Scientist: The target is the C1q domain-containing protein from Pinctada imbricata, or possibly one domain of it: MKTREMSHVFSFHFSLSKAYYFLFCLVSKPNVTLGNSEAVKFDQVIENIGGGYNPATGKFTAPVSGIYSISVSIMSEPTNEMHLGIMRNDVRLSVVYSNKGTYPQATNTLNFSMKKGDTAWVQRITGRVLHAPANMPYNVFTAVLIAMT

The starting design is a 74-residue minibinder: MSKFRAVLSKLSKYLDKVEKLSDEEVINEIVEEIRKQTGESEEIARMMAKSILNVLKSALSGGNEEVRKAIAES

Co-folded model of the target and the binder:
Amino acid sequence: MKTREMSHVFSFHFSLSKAYYFLFCLVSKPNVTLGNSEAVKFDQVIENIGGGYNPATGKFTAPVSGIYSISVSIMSEPTNEMHLGIMRNDVRLSVVYSNKGTYPQATNTLNFSMKKGDTAWVQRITGRVLHAPANMPYNVFTAVLIAMT
Amino acid sequence: MSKFRAVLSKLSKYLDKVEKLSDEEVINEIVEEIRKQTGESEEIARMMAKSILNVLKSALSGGNEEVRKAIAES
């Protein structure tokens, strides 16, 4: 039993370790105000291994075809909810919603297929301002290649 | 030239530990390695470590059918 699991884990891990495609970026500016349907721009790039993310557009472009783990974490201000879409190209695959209150935080993580050149990005649906104090990882966009296809 | 690549190169080590240790114990070990290699703050390193743990758990559980199929086809 363990031998079969280790074989599959080894193959998956081997693929991941060779294809170092890892995005971790956050919003570093307080009082970020978003327009209708606007991309959230995660401006502070901590790691962009593989070079797929453009902070000027807020979009991750898949450098290779594969299955990607996409995670979005957000923190809202006390008086406003934040409702954002997790997009692949122009298709909304899921949402992340953080209510108003005492600085609540919400996270959603999806694994999905992207062809080389597909984009993943975070679109404003409603809400005006993310709570984004400098250098705090309250609003984070992560993209990791899990397996090539 | 990212020093974070050194953390990623140790993923097989953490896969073994995910089966034996609590999530928090694994996260703490990954945080220590991230901070050692990159100098990132505790807060940032912890969020990066959580991302890594989620990927490792996805690999072990086979909870994502597309991932399981890709592994089987490789």
């Amino acid at each position: 039993m363990k031998t079969r699991e280790m074989s599959h884990v080894f193959s998956f891990h081997f693929s991941l370790s060779k294809a170092y495609y890892f995005l971790f970026c956050l919003v570093s500016k307080p009082n970020v105000t978003l327009g209708n349907s606007e991309a959230v721009k995660f401006d502070q790039v901590i790691e962009n291994i593989g070079g797929g993310y453009n902070p000027a557009t807020g979009k991750f472009t898949a450098p290779v075809s594969g299955i990607y783990s996409i995670s979005v974490s957000i923190m809202s201000e006390p008086t406003n909810e934040m409702h954002l879409g997790i997009m692949r190209n122009d298709v909304r695959l899921s949402v992340v919603y953080s209510n108003k209150g005492t600085y609540p935080q919400a996270t959603n993580t999806l694994n999905f297929s992207m062809k080389k050149g597909d984009t993943a990005w975070v679109q404003r649906i409603t809400g005006r301002v993310l709570h984004a104090p400098a250098n705090m990882p309250y609003n984070v966009f992560t993209a990791v290649l899990i397996a090539m296809t | 030239m990212s020093k974070f690549r050194a953390v990623l190169s140790k993923l097989s080590k953490y896969l073994d530990k995910v089966e034996k240790l609590s999530d928090e114990e694994v996260i703490n070990e990954i945080v220590e390695e991230i901070r050692k290699q990159t100098g990132e703050s505790e807060e940032i390193a912890r969020m990066m470590a959580k991302s890594i743990l989620n990927v490792l758990k996805s690999a072990l559980s086979g909870g994502n059918e597309e991932v399981r199929k890709a592994i089987a086809e490789s």

Where does it sit?

Colleague: Binder helices 1, 3 and 4 lie across the target's strands, which offer nonpolar F22, F24, I46, V144 and I146 among polar E47, N111 and T142. The target's N-terminal helical stretch adjoins this face. These structures and all the binding effects, however plausible, are only computed predictions.

Scientist: Call the best design so far the reference. Binder I44 rests on target L26, I46 and P137, and S51 hydrogen-bonds to target T142. If I44V and S51I were the only differences, would predicted binding remain the same?

Colleague: Yes, about the same. The pose shifts, V44 only grazes the target, and I51 packs against T142 and F22. New packing may offset what is lost. The reference stays.

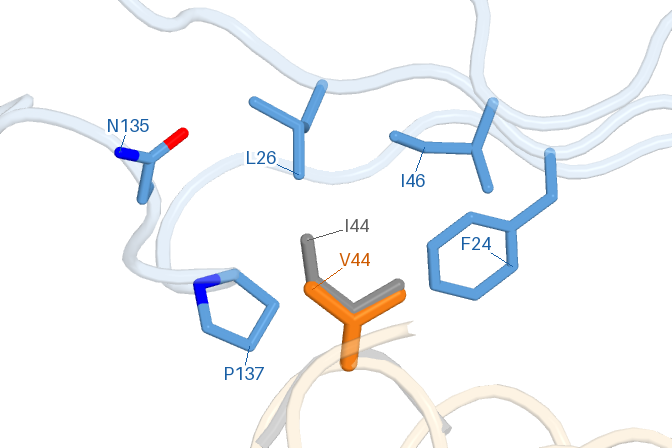
I44V near target F24, L26, I46 and P137, with the old side chain gray, the new one orange and target residues blue. These views use one predicted model apiece and draw its polar contacts as dashes; a bond that most other predictions lack is treated as absent in the text.

Scientist: Next come Q37E and A59L. Q37 has no steady contact, and A59 touches target F12. Is this design predicted to bind less or more avidly?

Colleague: More avidly, and it becomes the reference. The binder resettles, with L59 against target I146, and V55 moves from target V144 to S69. E37 still makes no steady contact, so leucine filling nonpolar space is the likelier cause, though neither change appears alone.

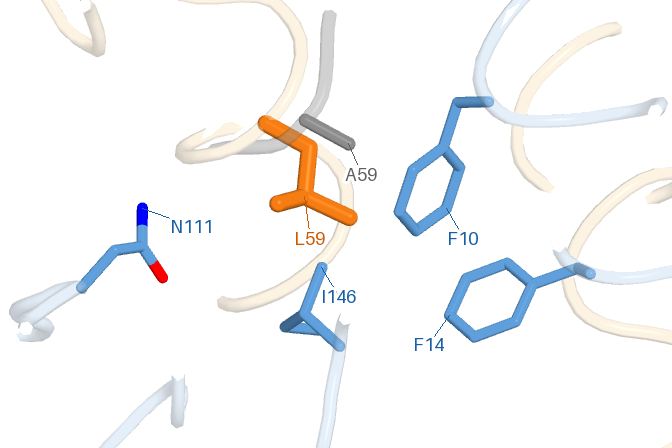
A59L near target F10, F14, N111 and I146, with the old binder laid onto the new pose.

Scientist: L11 now has no steady partner, while L59 sits on target I146. Is the predicted effect of L11F with L59N positive, negative or null?

Colleague: Strongly negative, with no reliable placement of the binder. A polar amide may suit I146 poorly, but the bulkier F11 could also contribute.

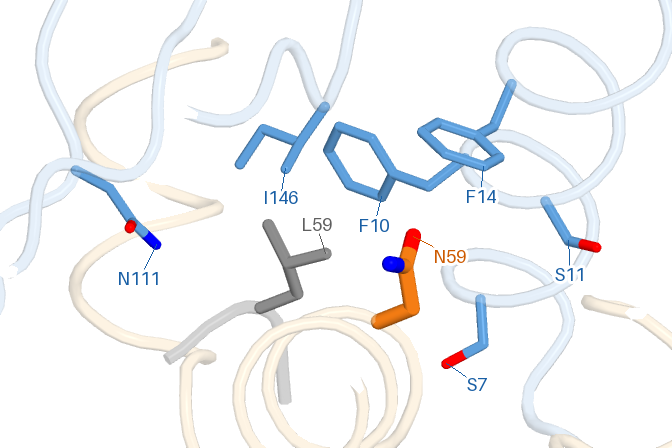
L59N near target F10, F14, N111 and I146.

Scientist: L8 lies against target Y20 and F22, and D16 has no lasting contact. Are L8M and D16L deleterious?

Colleague: Yes, severely, by prediction. No convincing complex forms. Flexible methionine may fit those rings less well, or leucine may be unwelcome in place of a charge.

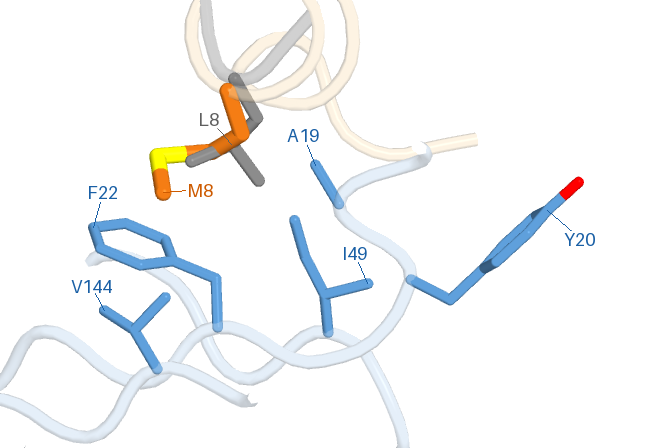
L8M near target Y20, F22 and I49.

Scientist: F4 packs against target F22, E47 and I49, and E43 against target P137. Is a design with F4W and E43F worse at binding?

Colleague: Yes, it is predicted to be far worse, and its position is uncertain. Either enlarged side chain could crowd the interface.

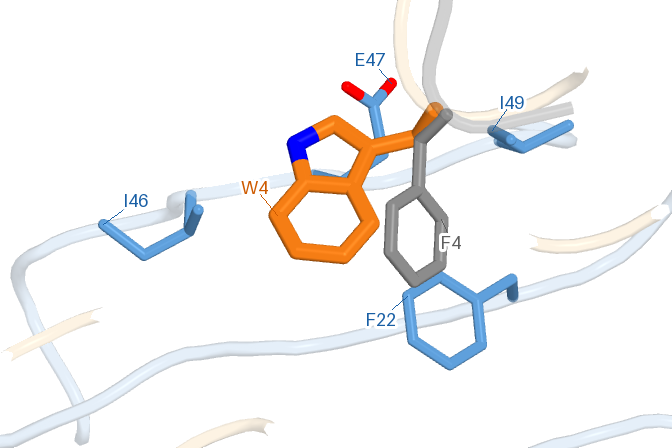
F4W near target F22, I46, E47 and I49.

Scientist: R5 lies along target Y20 and I49, and loop residue E40 brushes target I46. What would you expect from R5A with E40P?

Colleague: Expect weaker binding. A5 hardly reaches Y20, P40 has no steady contact, and binder F4 loses I49. Arginine's long chain probably supplies useful packing, although proline may also distort the loop.

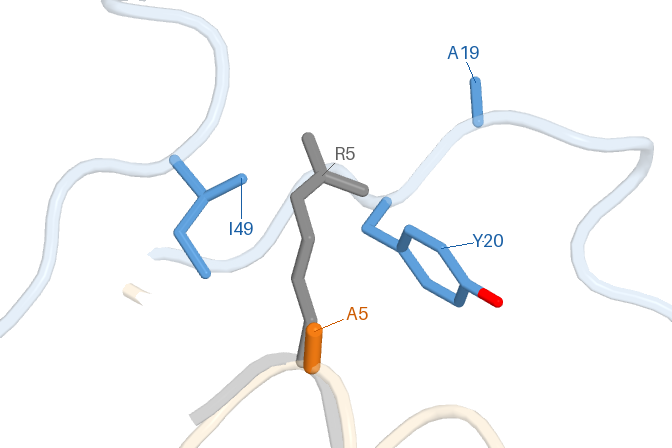
R5A near target A19, Y20 and I49.

Scientist: Take R5 again, along with E66, which grazes target N111, F112 and S113. With R5E and E66K, would predicted binding hold steady?

Colleague: No, it would decrease. E5 still packs against Y20 and I49, while K66 has no steady partner. Either charge reversal might be responsible, and the contacts don't settle it.

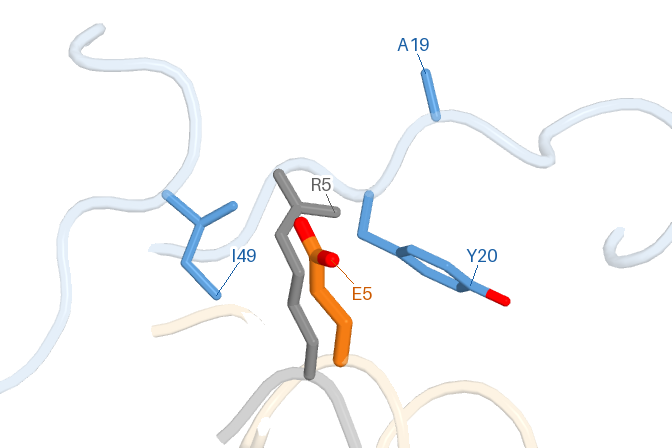
R5E near target A19, Y20 and I49.

Scientist: L11 has no steady contact, and terminal S74 just reaches target A147. Do L11Q and S74P make predicted binding less or more avid?

Colleague: Less avid. Neither new residue engages the target, but the pose shifts and binder S51 loses target F24 and T142. Perhaps L11 supports the binder's own fold.

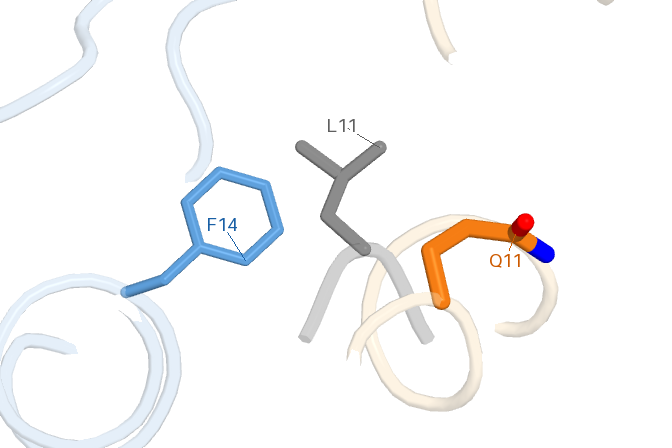
L11Q near target F14.

Scientist: What about F4L with S9I? F4 meets target F22, E47 and I49, and S9 skims target Y20. Is the predicted effect positive, negative or null?

Colleague: Negative. L4 keeps F22 and E47 but loses I49, and I9 finds no partner. Leucine may cover this patch less fully than a ring does.

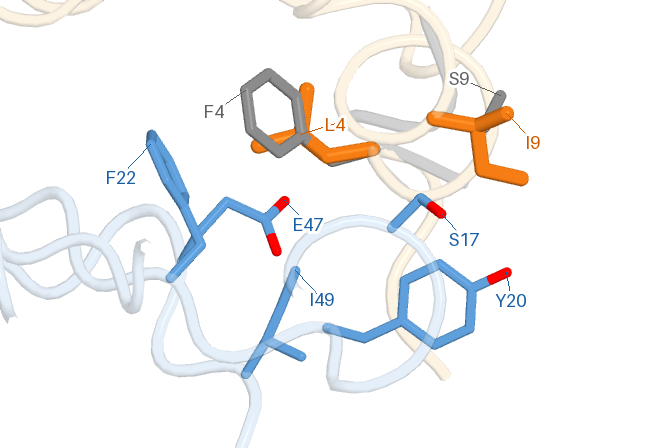
F4L and S9I near target Y20, F22, E47 and I49.

Scientist: D16 lacks a steady partner, and L59 contacts target I146. Are D16E and L59K deleterious?

Colleague: Yes, the predicted loss is large, with no dependable pose. D16E is conservative, so I suspect the lysine's charge beside I146.

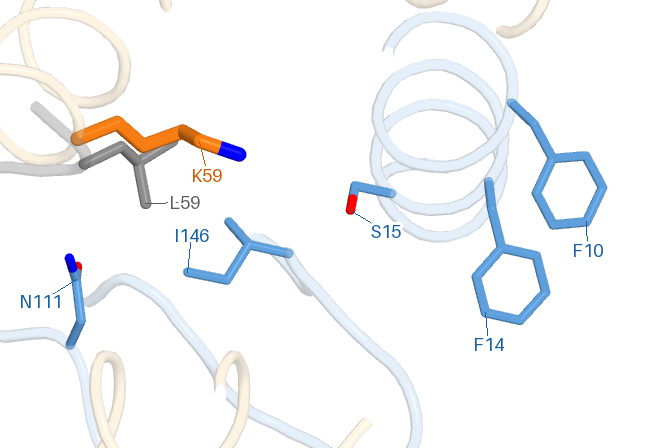
L59K near target F10, F14, N111 and I146.

Scientist: Now L8A and E66D. L8 sits on target Y20 and F22, and E66 lightly touches the target around N111. Is this design worse?

Colleague: Yes, predicted binding is much worse, and the binder has no clear placement. Alanine would give up most of the packing on those rings, though E66D may share the blame.

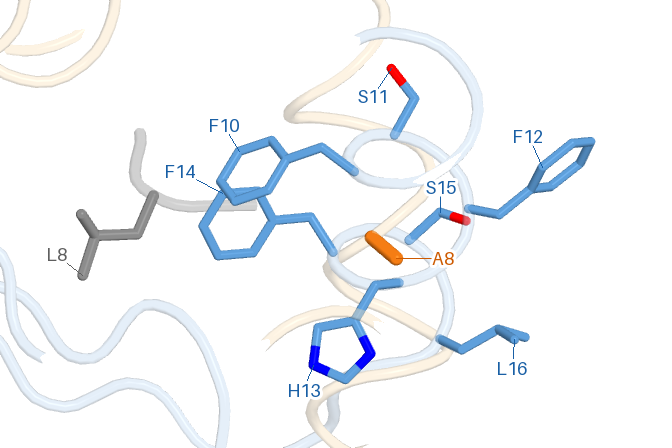
L8A near target residues F10 to L16, with the variant laid onto the earlier design's pose.

Scientist: S58 hydrogen-bonds to target N111, which E66 also grazes. What would you expect from S58L with E66Y?

Colleague: Expect far weaker binding, with no trustworthy pose. Leucine cannot make serine's side-chain hydrogen bond, and both replacements add bulk near N111.

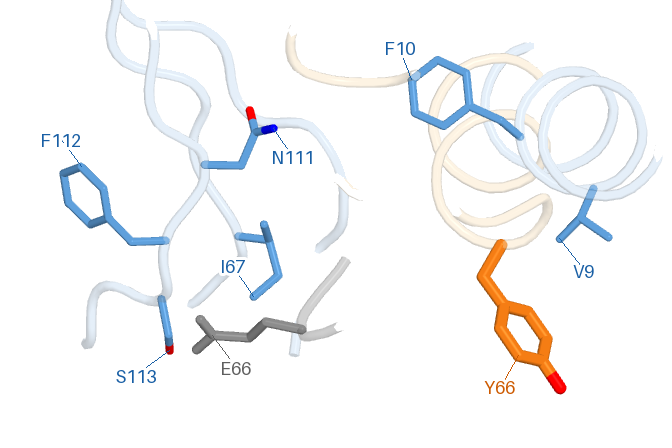
E66Y near target I67, N111, F112 and S113, with the variant laid onto the earlier design's pose.

Scientist: If S58L, at that N111 contact, were the only difference, would predicted binding remain the same?

Colleague: No, it would fall sharply, again without a settled pose. This change suffices alone, so the spot probably needs a small side chain, a hydrogen bond, or both.

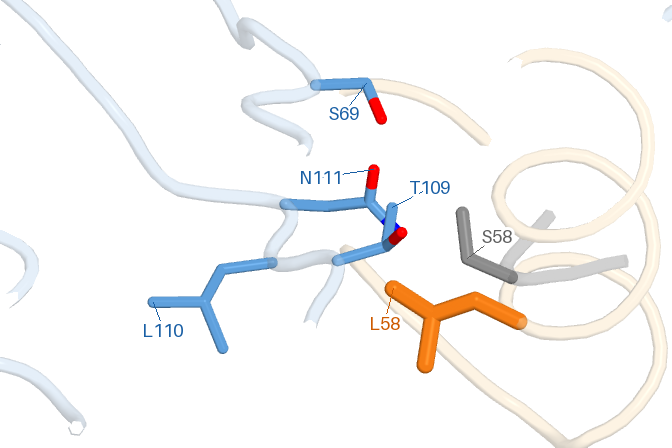
S58L near target S69, T109 and N111, with the variant laid onto the earlier design's pose.

Scientist: And L59K alone, replacing the leucine on target I146? Less or more avid?

Colleague: Far less avid, by prediction, and no reliable complex emerges. The loss doesn't require D16E. Burying a charge against nonpolar surface is probably costly, and the earlier asparagine result fits a dislike of polarity here.

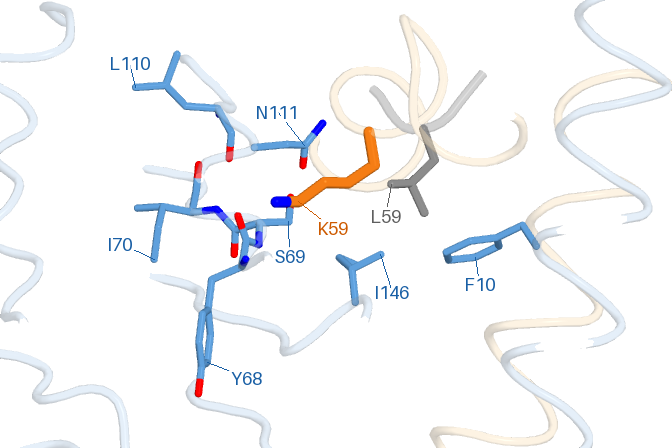
L59K near target F10, N111 and I146, with the variant laid onto the earlier design's pose.

Scientist: M47 packs against target F24, P137 and V140, and V55 against target S69. Is the predicted effect of M47Q with V55I positive, negative or null?

Colleague: Positive, and this becomes the reference. Q47 keeps methionine's partners, while I55 reaches target S71, T142 and V144 as well as S69. Isoleucine's extra carbon plausibly fills space over the strands, though glutamine may contribute. Binder F4 also trades target I49 for I46.

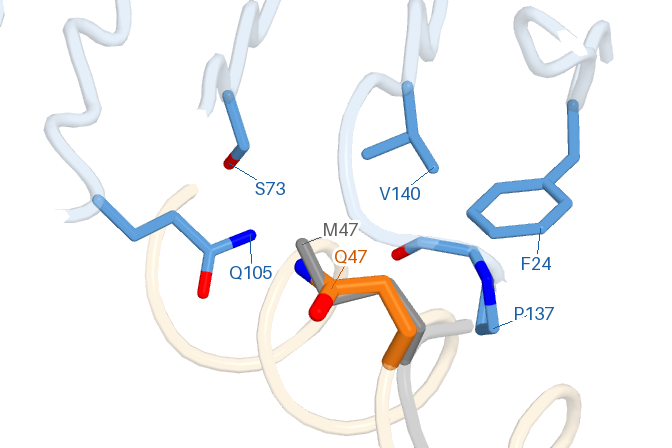
M47Q near target F24, P137 and V140.

Scientist: E40, in its loop, only brushes target I46. Is E40Y deleterious?

Colleague: No, it is predicted to be advantageous, and the reference now includes it. Y40 packs against target I46 and E47, and hydrogen-bonds to both E47 and the backbone of I46. Tyrosine offers a ring and a hydroxyl donor, and losing a negative charge near E47 may help too.

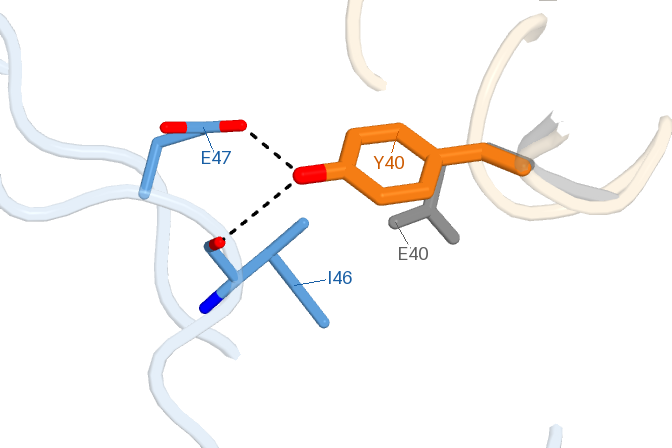
E40Y near target I46 and E47.

Scientist: F4 now lies on target F22 and E47, and E66 skims target I67 and S113. Is a design with F4S and E66G worse?

Colleague: Yes, far worse in the prediction. S4 hydrogen-bonds to E47 but loses F22, and G66 has no steady contact. The pose shifts, and helix 1 loses other contacts. The new bond probably cannot replace the ring's packing, and glycine may also loosen helix 4.

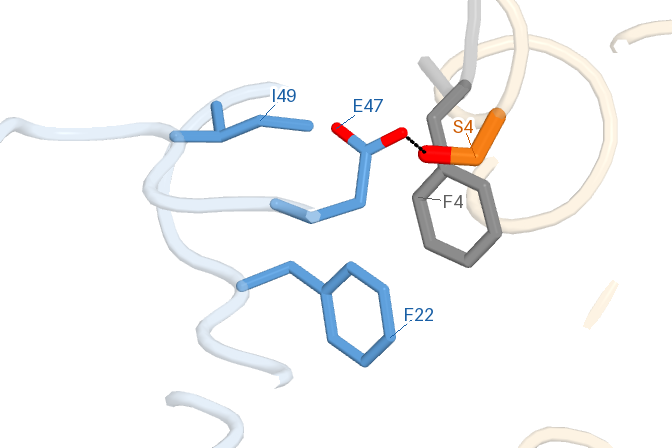
F4S near target F22, E47 and I49.

Scientist: With F4 on those same partners and I55 on target S69, S71, T142 and V144, what would you expect from F4Y with I55N?

Colleague: Expect much weaker binding, with no credible pose. Both changes add polar groups at packed positions, and either could be costly to bury.

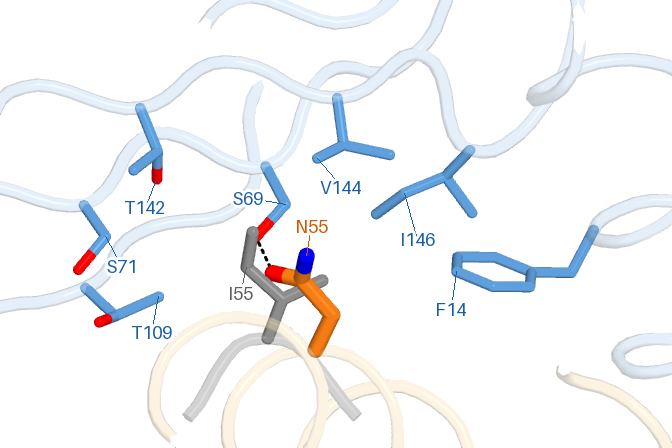
I55N near target S69, S71, T142 and V144.

Scientist: In the current reference, D16 hydrogen-bonds to target S7. With D16E alone, would predicted binding remain the same?

Colleague: Yes, roughly. E16 loses that bond and only grazes target H8, suggesting that the bond adds little. The reference keeps D16.

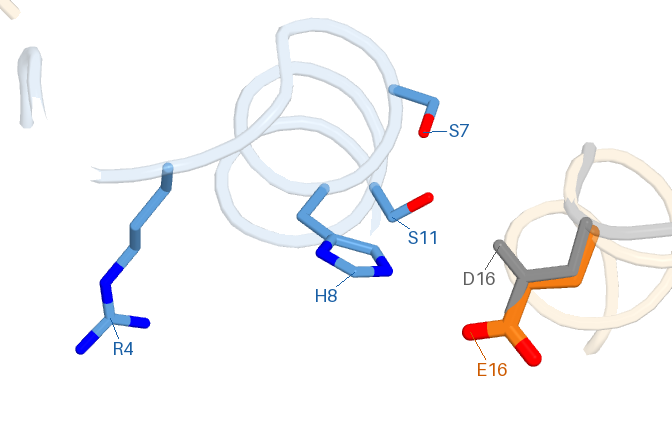
D16E near target R4, S7, H8 and S11.

Scientist: Which design is best overall?

Colleague: The one carrying Q37E, E40Y, M47Q, V55I and A59L. It has a confidently modelled interface and is predicted to bind far better than the start: MSKFRAVLSKLSKYLDKVEKLSDEEVINEIVEEIRKETGYSEEIARQMAKSILNILKSLLSGGNEEVRKAIAES

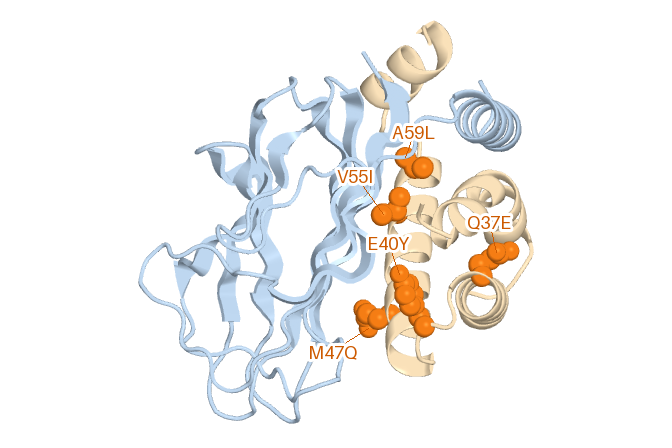
The whole final complex, with the target pale blue, the binder pale orange and the side chains that differ from the start as orange spheres.

Scientist: So what does this target want from a binder?

Colleague: The predictions favor close nonpolar packing from helix 3, with I55 over target T142 and V144, and L59 against target F10, F14 and I146. Beside them they favor small, polar S58 bonding to target N111, and in the loop, Y40 packing and hydrogen-bonding at target I46 and E47. Position 47 accepts glutamine.

On helix 1, they favor keeping F4 and L8 against target F22, and R5 against target I49, though that evidence comes entirely from paired changes. The clearest things to avoid are leucine at 58 and lysine at 59. Polar replacements at 55 and 59, and smaller or larger side chains at 4, also look risky.